Student: The target is a fibronectin type III domain protein from Clostridium perfringens, possibly just one domain of it. Its site is mostly beta strands, with adjoining loops.

Target sequence: MGIDELVNVEAFAYDFTLNYDENAFEYVEAISDDGVFVNAKKIEDGKVRVLVSSLTGEPLPAKEVLAKVVLRAEAKTEGGNLSITNSSVGDGEGLVHEIAGTEKTVNIIEGTSPEIVVNPIRDFKASEINKKNVTVTWTEPETTEGLEGYILYKDGKKVAEIGKDETSYTFKKLNRHTIYNFKIAAKYSNGEVSSKESLTLRTAR

Starting 77-residue minibinder: RERLVVHPLNSDAPLELPEGAEVYLFAARGEDEDGEPRPYFYLVFLPDPPDEFDPDEVFPPGWDPDEVLERIRRALR

Here is the predicted structure of the unmutated complex.
Amino acid sequence: MGIDELVNVEAFAYDFTLNYDENAFEYVEAISDDGVFVNAKKIEDGKVRVLVSSLTGEPLPAKEVLAKVVLRAEAKTEGGNLSITNSSVGDGEGLVHEIAGTEKTVNIIEGTSPEIVVNPIRDFKASEINKKNVTVTWTEPETTEGLEGYILYKDGKKVAEIGKDETSYTFKKLNRHTIYNFKIAAKYSNGEVSSKESLTLRTAR
Amino acid sequence: RERLVVHPLNSDAPLELPEGAEVYLFAARGEDEDGEPRPYFYLVFLPDPPDEFDPDEVFPPGWDPDEVLERIRRALR
């Protein structure tokens, strides 16, 4: 029986064993999908056997989620092992084909991320009002953890994005004796943007 | 938007999980280099759940498999 007889075999079932470091992970459950039968049995701590099979009489769908095994990361560890062993494929004629397993090492780290609190800038004001430019200043937000910078608007249109170390900006190429609305928002590393602070003024004659 | 981490089990890239995270091992149909069928396995989790939401509300137990698959597809774009 040559290896060529196995080329392009359709998969109707998978049978595999999930091994996990029981000090690093806790097995929670296995979840099945419509049209697919999933049976998972915890053989012992750190070892779950999983059978996945077609319920439709058709091959298992390619590249779609067929089964989910839920684990919980229990504690900080370096090198928490996960492996798949005793892996086999069932074909449409009831023959079983052994396949190679796989292995992964995972680090479990502190689960608390720094909290990002989004706040607007403070004390937004004009420090200089000229005929064709206006300089504004502000105080950085009350909370600066995660602050990336500021977004500046003129009459509702974004005109600049500047770094977190800046607390001043000059709007240039303005018309004399003209009313403008200027706005500013703080941008944070989580992708959030603060509420806008607003200033309406007229340029000098 | 919250981003699911989708990490192939056979990847050489390092993977870090936050303590207490629920991690899903997804089994999917695939093929090896020679066209032989084999399952592909993915680790899927949320590394940084939103501060304004209960983690159980963002990724509750018994969550709809089709919705998780759609999030994975969206995350892989």

Tutor: Every structure and binding verdict here comes from computation, not experiment. Replacements are always in the binder, and each variant is compared with the parent sequence, the best design so far.

Student: I'm curious whether F26->D leaves the target bound more firmly.

Tutor: No, less firmly, by prediction. F26, in the binder's third strand, rests against target V65 and K68. Aspartate probably cannot cover that nonpolar surface, though the variant has no reliable pose to inspect.

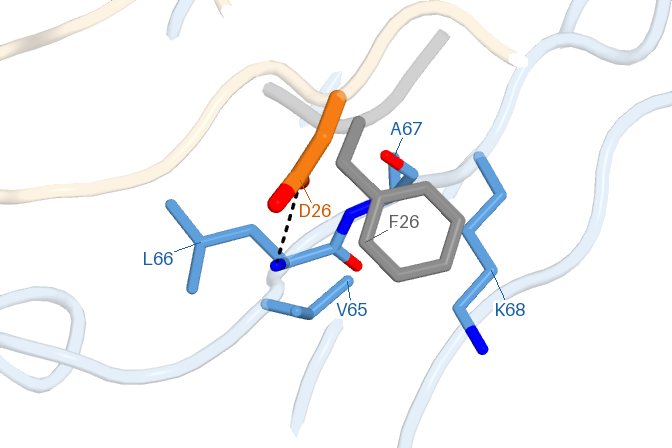
F26->D near target V65 and K68, with the old side chain gray, the new one orange and target residues blue. Dashes in these pictures mark polar contacts in a single prediction; the text counts only contacts that most of the models share.

Student: Would L15->Y, Y24->R and E36->K make a stronger or weaker binder?

Tutor: Weaker, as modelled. In the parent sequence, L15 meets target V106, Y24 meets target V70, and E36 meets target L6 and V7. The new arrangement is uncertain, and no single replacement can be blamed.

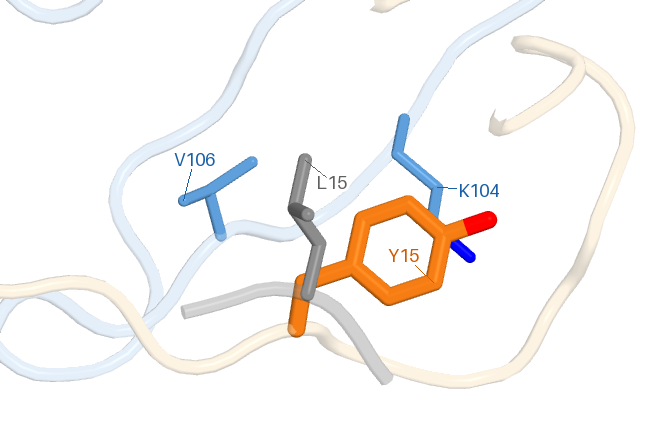
L15->Y beside target K104 and V106.

Student: Does the variant with L25->Q, P61->R and G62->K outperform the parent sequence?

Tutor: No, it is predicted to underperform badly, with no dependable placement. Binder L25 touches target L18 and pairs backbones with target V69, while the two loop positions lack steady contacts. A polar amide in a hydrophobic spot is a plausible, unisolated cause.

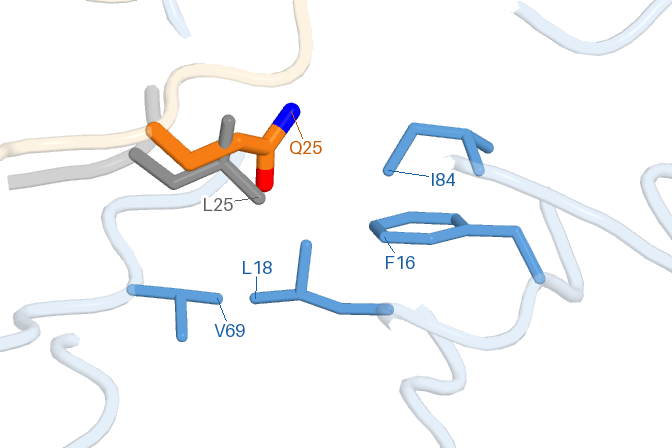
L25->Q among target F16, L18, V69 and I84.

Student: Is the binder worse after A21->Y, A28->P and E36->Q?

Tutor: Yes, it is expected to bind worse. Binder A21 pairs backbones with target A73, and A28 grazes target E64 and L66. Proline might distort the third strand, but the pose is unresolved and either other replacement could contribute.

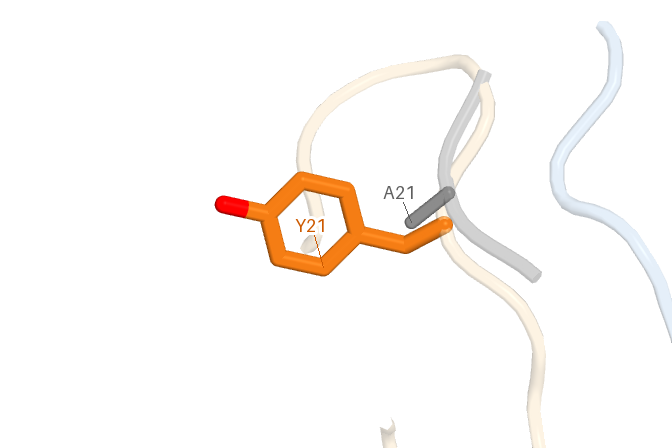
A21->Y, with no target residue near enough to draw.

Student: Give me a call on E19->Y: keep, cut, or indifferent?

Tutor: Cut; predicted binding worsens. Binder E19, in a loop, lies against target E74 and A75 and shares a backbone hydrogen bond with target I109. A bulky ring may fit poorly there, though no trustworthy pose confirms it.

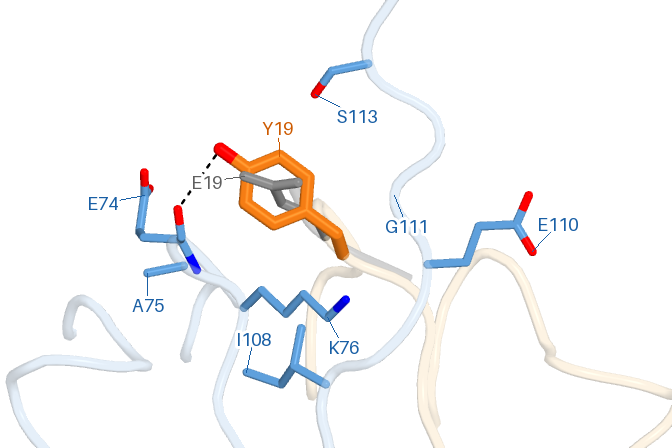
E19->Y near target E74, A75, K76 and I108.

Student: Tell me whether R71->Q leaves binding better or worse.

Tutor: Better, in the prediction, so this becomes the parent sequence. Neither residue at this helix position steadily touches the target in this comparison, suggesting an indirect effect. Binder A28 gains contact with target V65, and binder R29 with target E64 and L66, while binder E22 loses target V70.

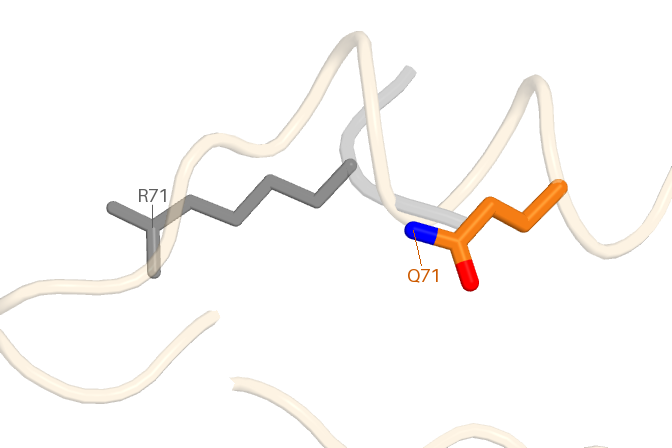
R71->Q, with the old binder laid onto the new pose and no target residue close enough to draw.

Student: Does I72->V hold the target more firmly?

Tutor: No, less firmly, as computed. Binder I72 reaches from the helix to target V65, and the shorter valine does not. Third-strand contacts with target V65, L66 and K68 also disappear, so isoleucine may brace this region.

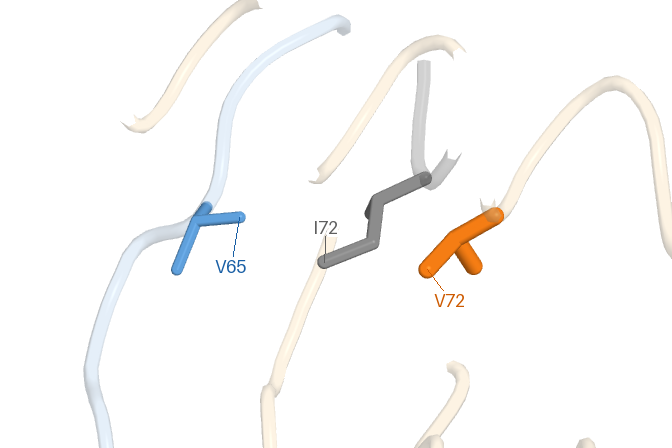
I72->V beside target V65.

Student: With D12->P, A27->L and R29->Y, would you call the binder stronger or weaker?

Tutor: Neither; predicted binding is comparable, so the parent sequence stays. Leucine trades target F16 for Y14, V52 and L66. Tyrosine reaches target A11 and V89 but loses arginine's hydrogen bonds to target L60 and E64. Position 12 still only brushes target K104. Gains and losses may cancel.

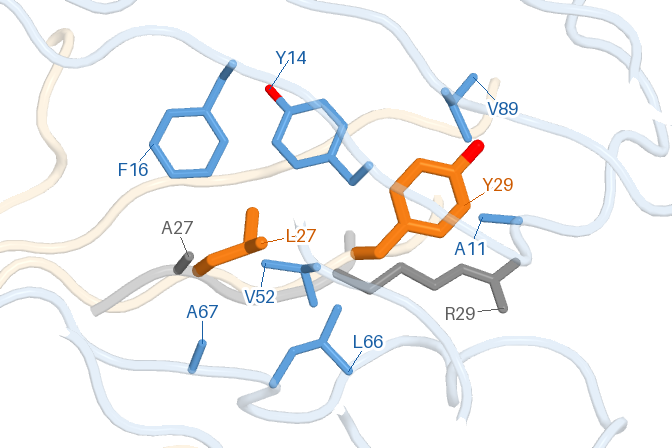
R29->Y and A27->L among target A11, Y14, V52, L66 and V89.

Student: Does R29->N outperform the parent sequence?

Tutor: Yes, it outperforms in the model and is carried forward. Asparagine gives up contact with target A62, keeps arginine's hydrogen bonds, and adds others to target Y14 and the P61 backbone. Its short amide seems well matched to these nearby polar groups.

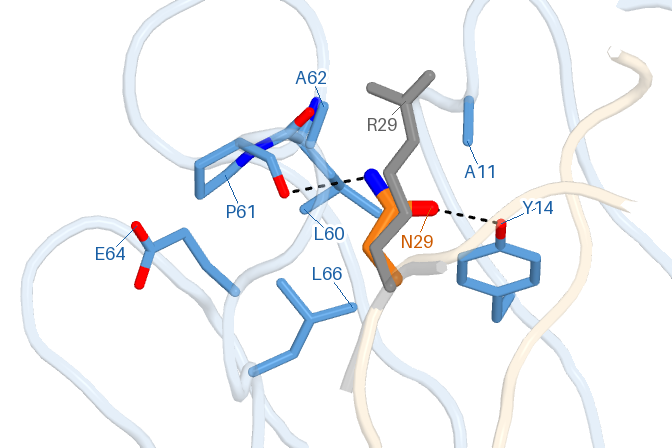
R29->N among target Y14, L60, P61, E64 and L66.

Student: Is the binder worse after L9->F?

Tutor: No, it is predicted to bind better, and F9 stays. This loop residue retains target L82, I84, T102 and K104 and adds S83 and E103. The broad ring probably covers these strands more fully, outweighing lost contacts from binder H7 and L15.

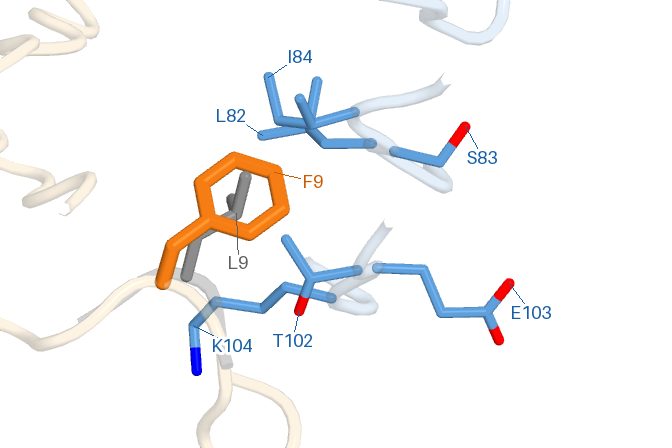
L9->F against target L82, S83, I84, T102, E103 and K104.

Student: Your call on E36->A: keep, cut, or indifferent?

Tutor: Indifferent; computed binding is flat, so E36 remains. A hydrogen bond to the target V9 backbone gives way to nonpolar contact with target L6, apparently an even trade.

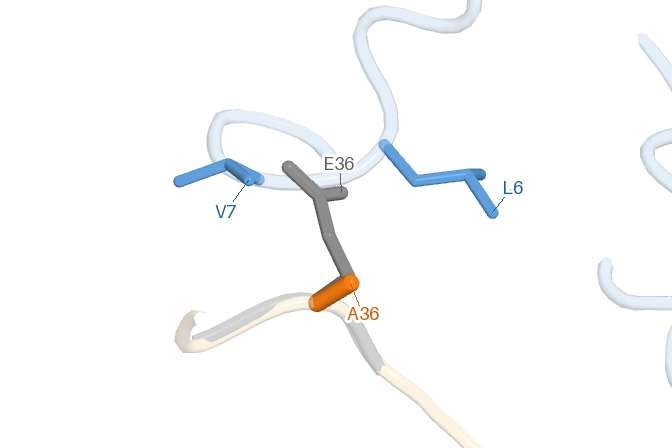
E36->A near target L6 and V7, with the old binder laid onto the new pose.

Student: Does V23->I leave binding better or worse?

Tutor: Far worse, by prediction. Both residues touch target F25 and L71 and pair with the latter's backbone. Binder L17 loses target I108, but the contacts hardly explain so large a drop.

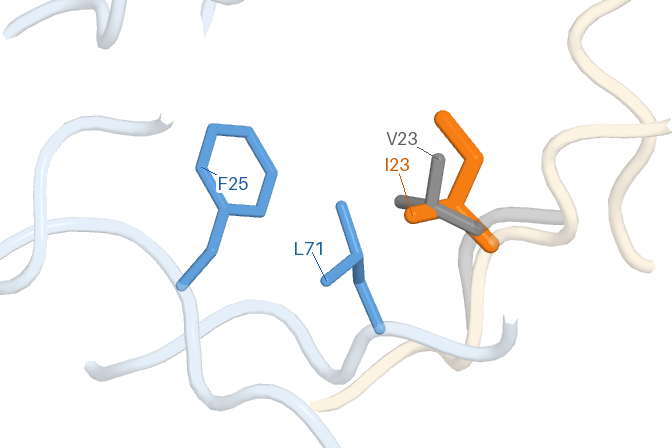
V23->I beside target F25 and L71.

Student: I wonder whether D48->P tightens the hold on the target.

Tutor: No, the modelled hold is just as firm, and D48 stays. Neither residue at this loop position has a lasting target contact.

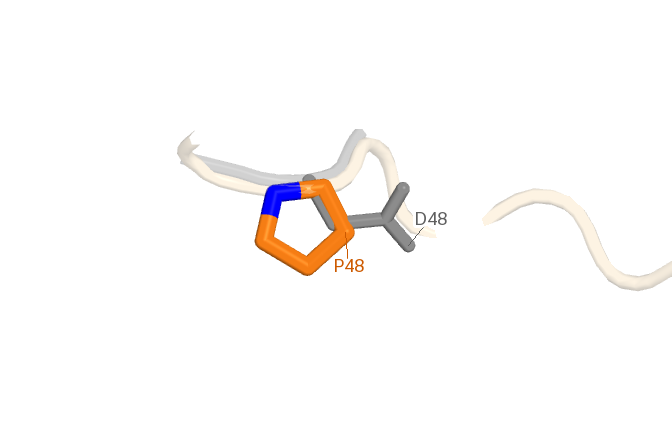
D48->P, with no target residue within drawing range.

Student: If F9->L, N29->Y and P37->L were made, would the result be stronger or weaker?

Tutor: Weaker, as predicted. Position 9 keeps only target T102 and K104, position 29 loses hydrogen bonds to target Y14, P61 and E64, and position 37 loses target A11 and V89. Undoing the earlier F9 gain probably matters, but these effects aren't separated.

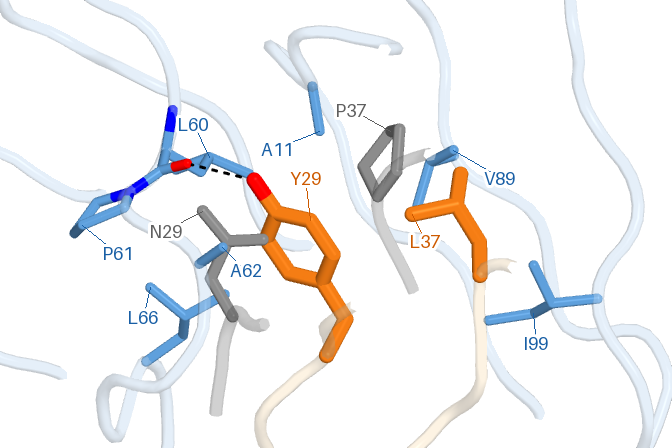
N29->Y and P37->L among target A11, L60, P61, L66 and V89.

Student: Does V23->L outperform the parent sequence?

Tutor: No, they are expected to perform alike, so it isn't adopted. Leucine preserves the contacts with target F25 and L71. Since the equally large isoleucine fares so poorly, shape seems to matter more than size here.

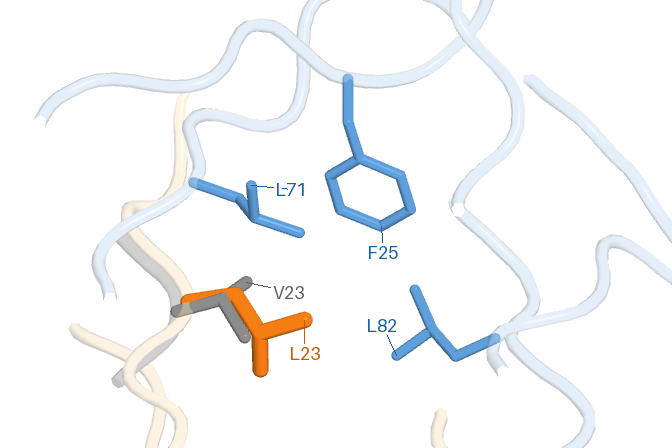
V23->L near target F25, L71 and L82.

Student: Is the binder worse with V23->L, A27->L and P47->D together?

Tutor: No, predicted binding is better, and all three enter the parent sequence. L27 again exchanges target F16 for Y14, V52 and L66, plausibly filling hydrophobic space. L23 keeps its side chain on target F25 but not L71, and D47 has no steady contact. Binder R3 also gains target P114 and E145. V23->L alone is neutral, but credit within this combination is unresolved.

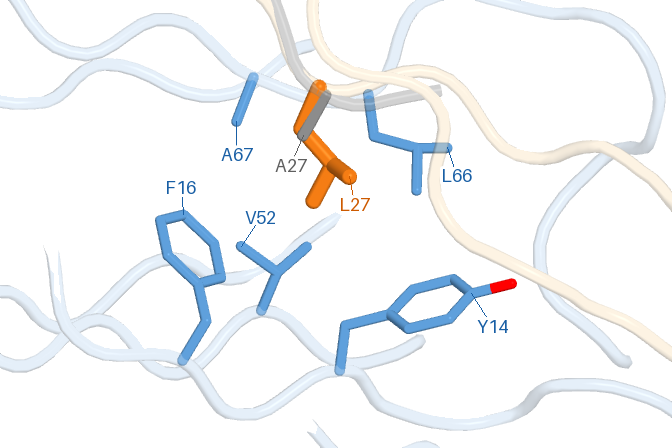
A27->L among target Y14, F16, V52, L66 and A67.

Student: Keep, cut, or indifferent on A13->T, L27->F and P37->R?

Tutor: Cut; modelled binding worsens sharply. Threonine retains the backbone hydrogen bond to target K104. Phenylalanine adds target F16, but binder L25 loses target F16 and V69, perhaps through crowding. Arginine gives up proline's close fit against target V9, A11 and V89. Any of the three could contribute.

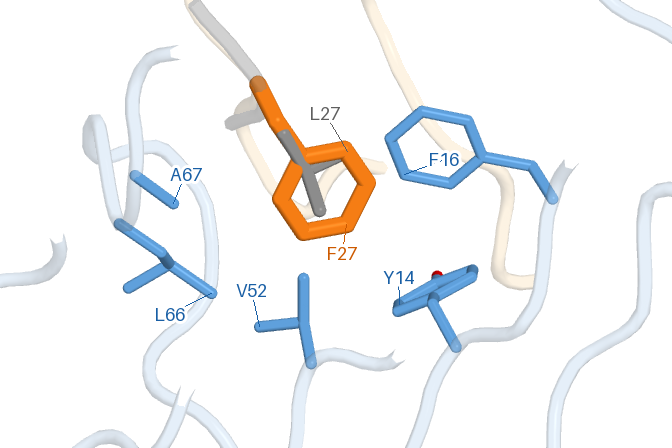
L27->F among target Y14, F16, V52, L66 and A67.

Student: Tell me whether E36->R binds better or worse than the parent sequence.

Tutor: Neither; predicted binding looks about equal, so E36 is retained. Glutamate here only skims target V7 and V9. Arginine leans on target L6, while binder R3 loses target P114. Charge seems unimportant at position 36.

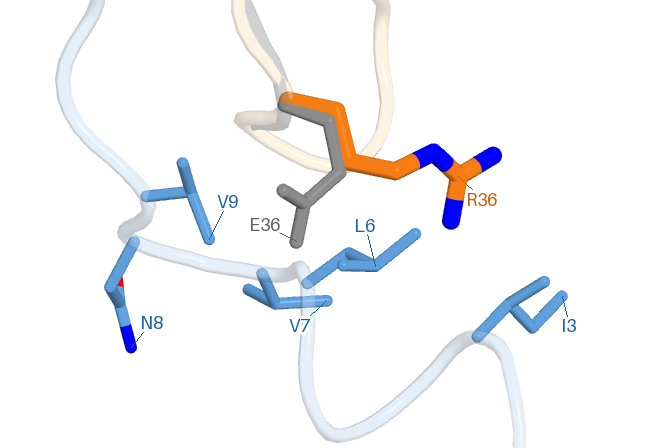
E36->R near target L6, V7 and V9.

Student: Which design is best overall?

Tutor: The one carrying L9->F, V23->L, A27->L, R29->N, P47->D and R71->Q. It is predicted to bind far better than the start, with a confidently modelled interface.

Final sequence: RERLVVHPFNSDAPLELPEGAELYLFLANGEDEDGEPRPYFYLVFLDDPPDEFDPDEVFPPGWDPDEVLEQIRRALR

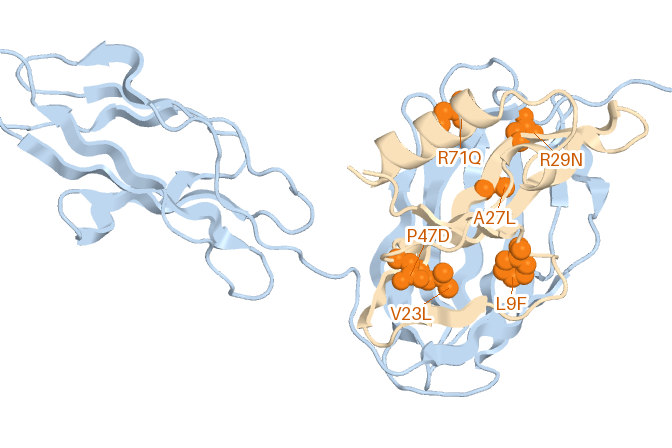
The whole final complex, with the target pale blue, the binder pale orange and side chains that differ from the start as orange spheres.

Student: What does this target want from a binder?

Tutor: The predictions favor backbone pairing along binder positions 15 to 29, supported by well-fitted hydrophobic side chains: valine or leucine at 23, leucine at 25 and 27, and phenylalanine at 26. They also favor an aromatic ring at 9 and a short hydrogen-bonding amide at 29. In the helix they prefer isoleucine at 72 and glutamine at 71, which meets target E64 and V65 in the final complex. Binder positions 36 and 48 tolerate the single replacements tried.

They disfavor aspartate at 26, tyrosine at 19, valine at 72 and especially isoleucine at 23. Glutamine at 25, phenylalanine at 27, proline at 28 and losing proline at 37 also look risky, though that evidence comes only from combined replacements.